Biochemist: The target is a C-type lectin domain-containing protein, possibly just one domain of it, and the binder is a 92-residue minibinder.

Target: MAVWPFYLSLCLLLTLGASEEMHSQRDGNKSCGDCQAGWSAFGCRCFKFFSNSEIWIDAENICQDFDGHLASIHSDEEYVFIQNLIRYTTHEPTRAWIGGHDAVHEGAWLWSDGSKFNYQIWFSGEPNDDGNEDCLEMNFANGNWNDRKCYETAAFCLNSHTHH

Starting binder: NAEFERKFAHAFAMLEELFAQFEEERKGVEVSPEIERIYQEVLEQVPITRAKVDEALRSGAPDDVLQDLLNTLIHFAMRLKTIIQALKRAKQ

Where is the site?

Structural biologist: It spans a helical stretch of the target from Trp56 to Gln64, loop residues including His101, Ala103, Val104, Cys150 and Tyr151, and strand residues Asp134 and Cys135. All structures and binding effects here are predicted from computed models, not measured.

Biochemist: The first round makes D68S and Q85K in the binder's third helix. What happens?

Structural biologist: Asp68 only grazes target Asn132, and Gln85 brushes target His69, Ser112 and Asp113. Predicted binding is reduced. The variant cannot be placed reliably, and such faint contacts don't explain the loss. The start remains the working design.

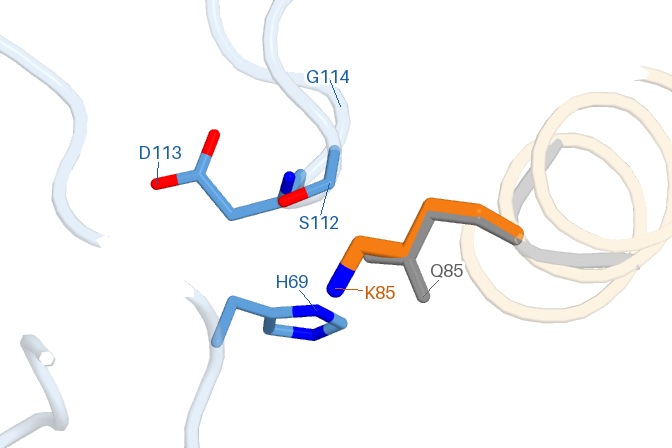
Q85K overlaid on the earlier pose near target His69, Ser112 and Asp113, with the old side chain gray, the new one orange and target residues blue. Here and below, any dashes link polar atoms that lie close in one sampled model; some don't hold up in repeat predictions, and the text doesn't count them.

Biochemist: What about M78Y with T82Y?

Structural biologist: Met78 nestles among target Trp56, His101, Ala103, Cys135 and Cys150, while Thr82 hydrogen-bonds to target His101 and touches Val104. The pair comes out behind in the prediction. Its placement is uncertain, but two tyrosines may be too bulky here.

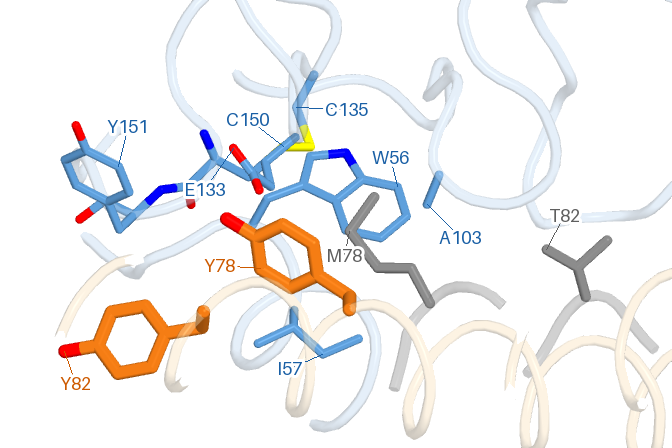
M78Y and T82Y with target Trp56, Ala103, Cys135 and Cys150.

Biochemist: And M14V alone, in the first helix?

Structural biologist: Met14 rests against target Ile57. With valine, the modelled interface deteriorates. No dependable arrangement emerges, though the shorter side chain plausibly fails to reach Ile57.

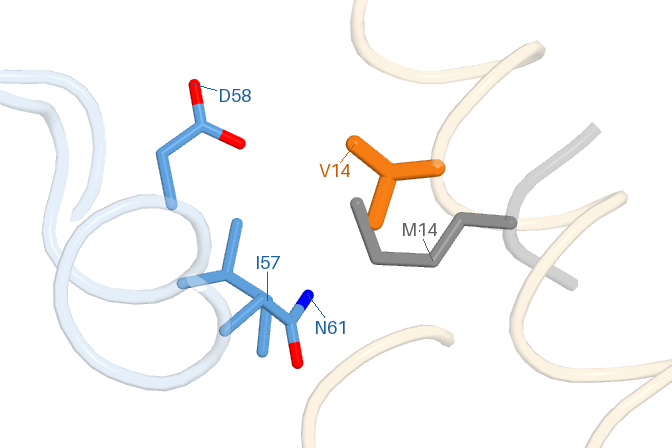
M14V beside target Ile57, Asp58 and Asn61.

Biochemist: How do Q67D and R79A fare in the third helix?

Structural biologist: Gln67 lies against target Tyr151, and Arg79 hydrogen-bonds to the target's Ala103 backbone while touching Val104. Predicted binding drops, and the geometry is unresolved. Alanine's side chain cannot make that bond, which may contribute.

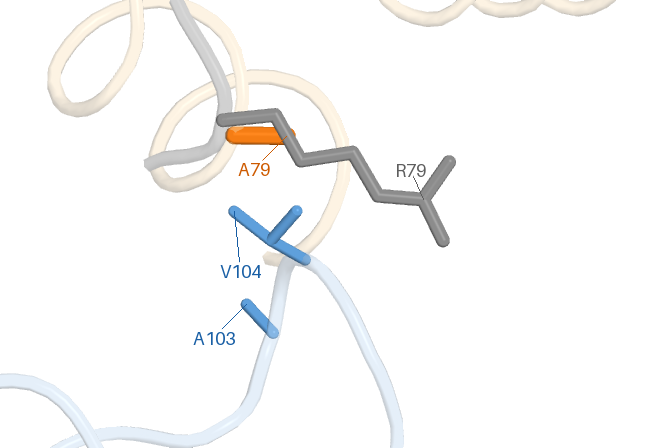
R79A beside target Ala103 and Val104.

Biochemist: Suppose the swaps are R79F and R89Q?

Structural biologist: Arg79 has that backbone bond, and Arg89, further along the helix, meets target Gly114. This variant also falls behind in the prediction. Its contacts are uncertain, but phenylalanine offers bulk without a hydrogen-bond donor, possibly a poor trade.

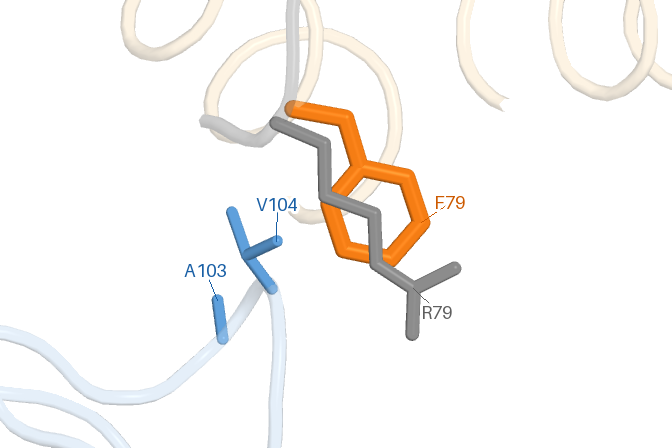
R79F beside target Ala103 and Val104.

Biochemist: What comes of H10Y, M14N and R79M together?

Structural biologist: His10, in the first helix, hydrogen-bonds to target Asp58, Met14 covers target Ile57, and Arg79 holds the target's Ala103 loop. The modelled interface deteriorates, with no trustworthy placement. Polar asparagine may suit Ile57 poorly, though any of these swaps could be responsible.

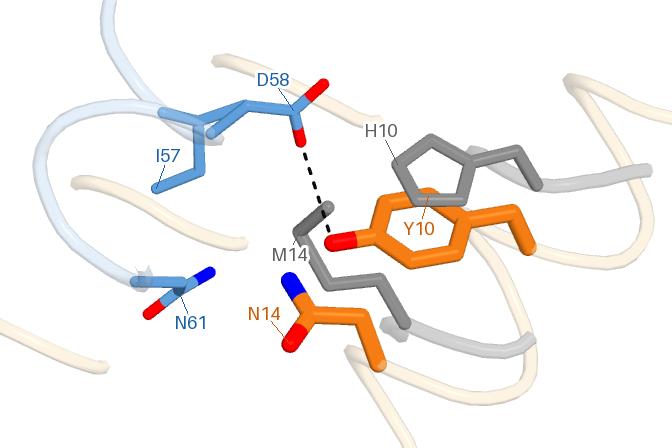
H10Y and M14N near target Ile57, Asp58 and Asn61.

Biochemist: And I74M with Q85L?

Structural biologist: Ile74, in the third helix, touches target Ile57 and Tyr151, whereas Gln85 is peripheral. Predicted binding is reduced. Without a settled structure, I can only suggest that flexible methionine fits less snugly than isoleucine.

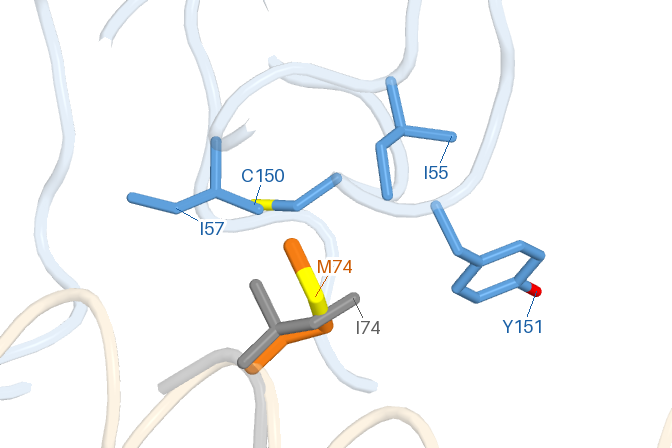
I74M among target Ile55, Ile57, Cys150 and Tyr151.

Biochemist: What does K81E do by itself?

Structural biologist: Lys81, also in the third helix, leans on target Ile57 and hydrogen-bonds to Asn61. Glutamate comes out behind in the prediction. Its position is unclear, but its negative charge might be repelled by nearby target Glu60.

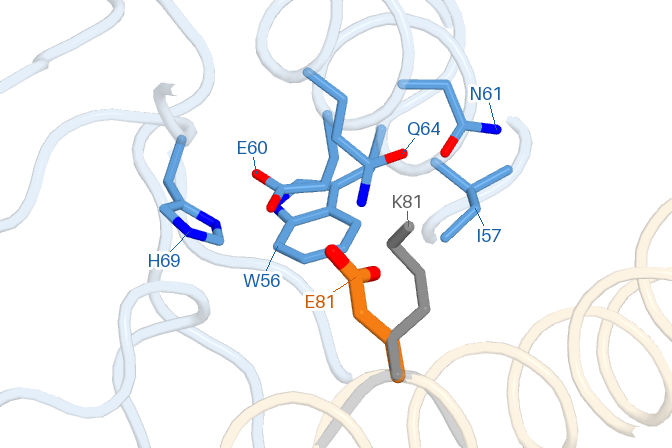
K81E overlaid on the earlier pose, near target Ile57, Glu60 and Asn61.

Biochemist: How about R79Y, Q85D and R89L?

Structural biologist: The old residues all face target loops: Arg79 at Ala103 and Val104, Gln85 faintly around Asp113, and Arg89 at Gly114. The modelled interface deteriorates, leaving no credible arrangement. Removing two arginines and adding an aspartate may be unfavorable near acidic Asp113.

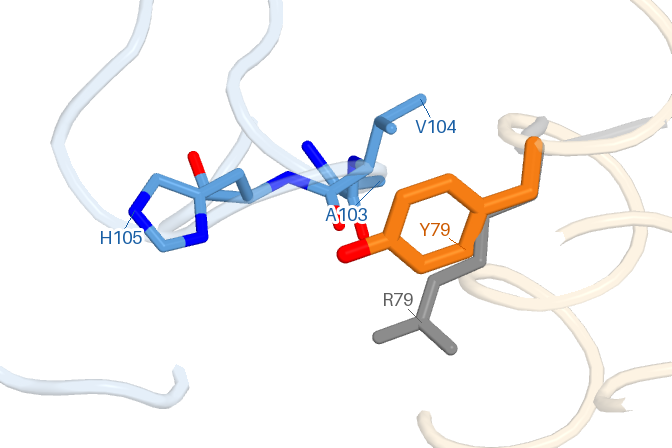
R79Y overlaid on the earlier pose, near target Ala103, Val104 and His105.

Biochemist: This round combines I38V, I74R and K81R. What is the result?

Structural biologist: Ile38, in the second helix, skims target Val104, while Ile74 and Lys81 flank target Ile57. Predicted binding is reduced, so the working design is still the start. The new contacts are unknown, but a charge at the hydrophobic position 74 could be costly.

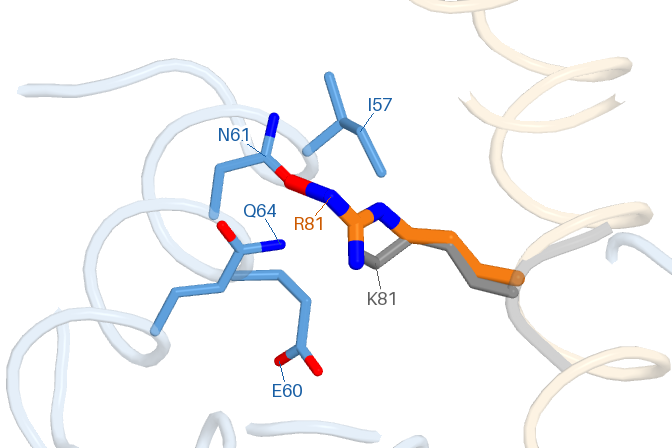
K81R near target Ile57, Glu60, Asn61 and Gln64.

Biochemist: What about M78I alone?

Structural biologist: Met78 occupies the target pocket around Trp56, His101 and Cys150. The modelled interface improves greatly, and this becomes the working design. Ile78 keeps those neighbors and Ala103, exchanging Cys135 for Ile57. Elsewhere, binder Arg89 gains a hydrogen bond to the target's Ser112 backbone, and Ile74 leaves target Tyr151. A compact, branched hydrophobe probably fits this pocket better than a longer side chain.

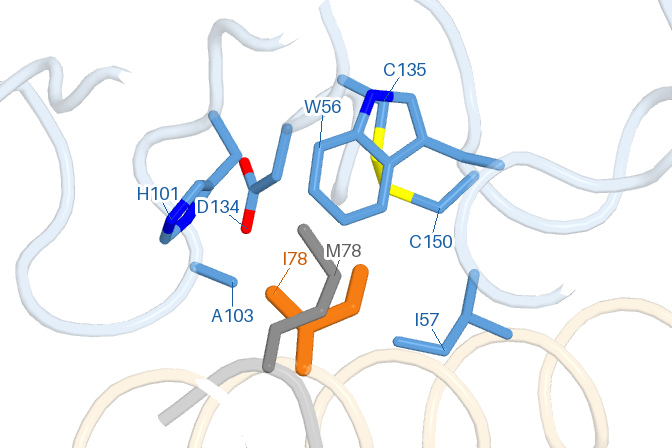
M78I among target Trp56, Ile57, His101, Ala103 and Cys150.

Biochemist: On that background, what do Q67R and K81Y do?

Structural biologist: Gln67 now touches and hydrogen-bonds to target Tyr151, and Lys81 lies along target Ile57 and Glu60, bonding to Asn61. The pair comes out far ahead in the prediction, and both are kept. Arg67 stays against Tyr151 without the bond. Tyr81 retains lysine's packing but hydrogen-bonds to target Glu60 and Gln64 instead, while binder Ile74 loses Ile57. A ring with a polar tip seems suited to this partly hydrophobic, partly polar helix, although neither swap is isolated.

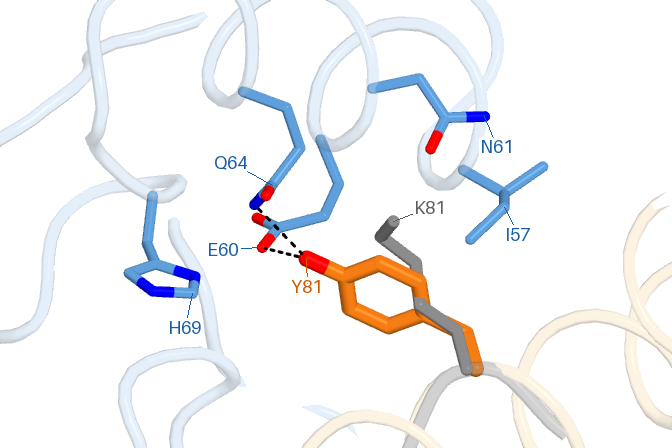
K81Y facing target Ile57, Glu60, Asn61 and Gln64.

Biochemist: And R67F with N71T?

Structural biologist: Arg67 and Asn71, a helical turn apart, both contact target Tyr151. Predicted binding is reduced, so neither swap stays. Both replacements still meet Tyr151, and Thr71 adds target Asn132, so the contacts don't explain the result.

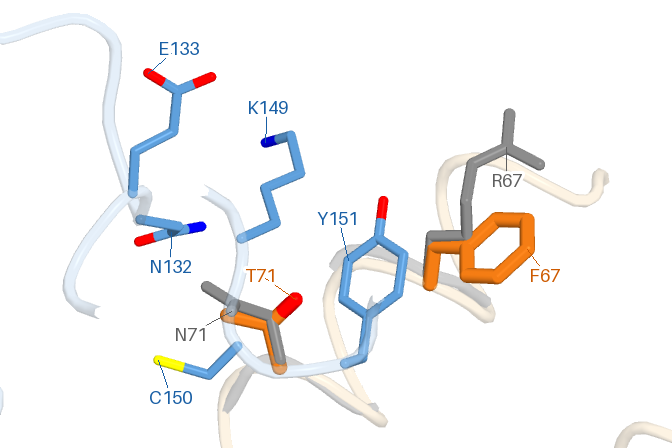
R67F and N71T near target Asn132 and Tyr151.

Biochemist: What follows from H10R, R67Y and R79A?

Structural biologist: His10 bonds to target Asp58, Arg67 touches target Tyr151, and Arg79 bonds to the target's Ala103 backbone. The modelled interface deteriorates. Arg10 forms a salt bridge with Asp58, Tyr67 keeps Tyr151, and binder Ile38 and Asn71 gain contacts. Ala79 still touches target Val104 but lacks the backbone bond, a loss that may outweigh those gains.

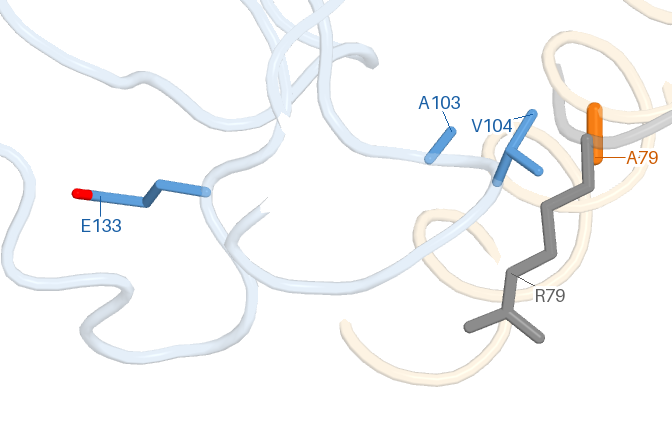
R79A near target Ala103, Val104 and Glu133.

Biochemist: How do R67V and I74W compare with the working design?

Structural biologist: There, Arg67 sits against target Tyr151 and Ile74 against target Cys150. Predicted binding is sharply reduced. Val67 retains Tyr151, and Trp74 spreads over target Ile55, Ile57 and Tyr151. Binder Asn71 and Arg89 add contacts, but Met14 loses Ile57. The large ring may crowd Met14 away, though valine could share the blame.

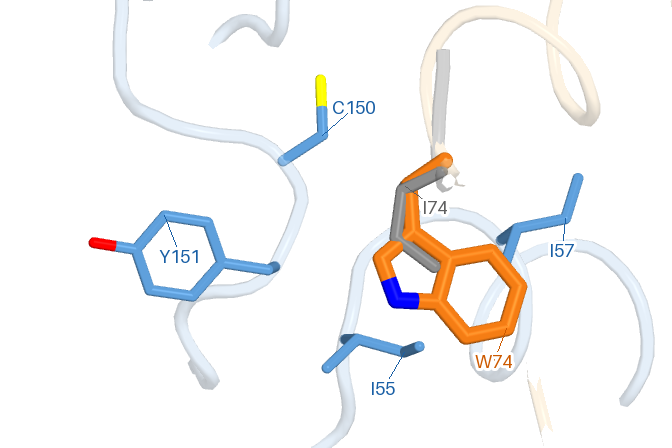
I74W among target Ile55, Ile57, Cys150 and Tyr151.

Biochemist: What about E17Q, L18Y and H75I?

Structural biologist: Glu17 and Leu18, in the first helix, make no lasting target contact, and His75, in the third, currently touches target Asn132. Predicted binding is improved, and all three enter the working design. Gln17 remains unengaged, Tyr18 reaches target Ile57 and hydrogen-bonds to Asn61, and Ile75 settles against target Ala103, Asp134 and Cys150. Binder Ile38, Asn71 and Ile74 also pick up target Val104, the Asn132 backbone and Ile55, respectively. Broader coverage probably helps, but the credit can't be divided.

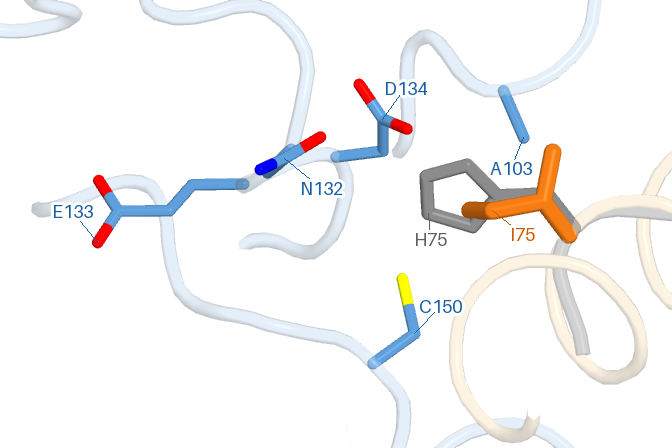
H75I near target Ala103, Asn132, Asp134 and Cys150.

Biochemist: And I75F with R79V?

Structural biologist: Ile75 has those contacts, and Arg79 still engages the target's Ala103 backbone and Val104. The variant comes out behind in the prediction. Both new residues touch only Ala103, and binder Ile38 loses Val104. Poorer packing and the missing backbone bond may both matter.

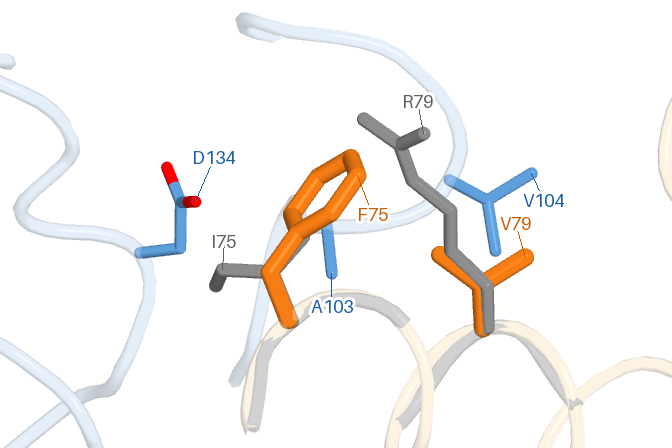
I75F and R79V near target Ala103, Val104 and Asp134, with the old binder overlaid on the new pose.

Biochemist: Which design ranks highest overall?

Structural biologist: The one carrying E17Q, L18Y, Q67R, H75I, M78I and K81Y. It is far ahead of the start in the prediction, with a confidently modelled interface.

Its sequence: NAEFERKFAHAFAMLEQYFAQFEEERKGVEVSPEIERIYQEVLEQVPITRAKVDEALRSGAPDDVLRDLLNTLIIFAIRLYTIIQALKRAKQ

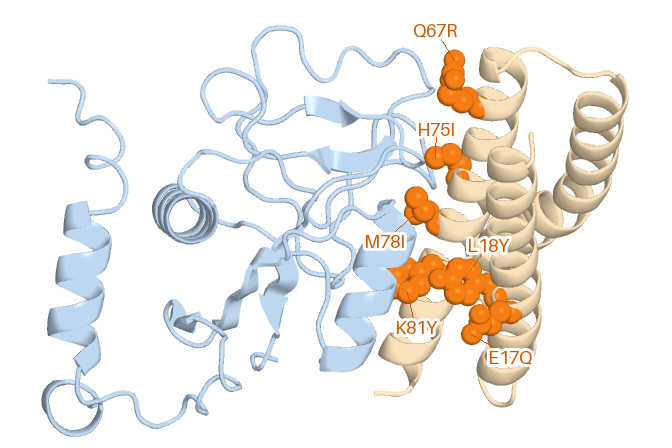
The whole final complex, with the target pale blue, the binder pale orange and side chains that differ from the start as orange spheres.

Biochemist: So what does this target want from a binder?

Structural biologist: The predictions favor compact, branched hydrophobes in the middle of the binder's third helix. Ile78, in the target's Trp56 and His101 pocket, has the clearest support, with Ile74 and Ile75 alongside. From the first helix, Met14 covers target Ile57 and does better than valine.

Around that core, they favor side chains that both pack and hydrogen-bond: His10, Tyr18 and Tyr81 toward the target helix, Thr82 toward target His101, and Asn71, Arg79 and Arg89 toward target loop backbones. Arg67, Leu70 and Asn71 surround target Tyr151.

They disfavor glutamate at binder position 81 and, judging only from combined swaps, large rings at 74, 75, 78 or 82, a charge at 74, and replacing Arg79. Extra contacts alone don't ensure better predicted binding, so shape and chemistry both need to suit the site.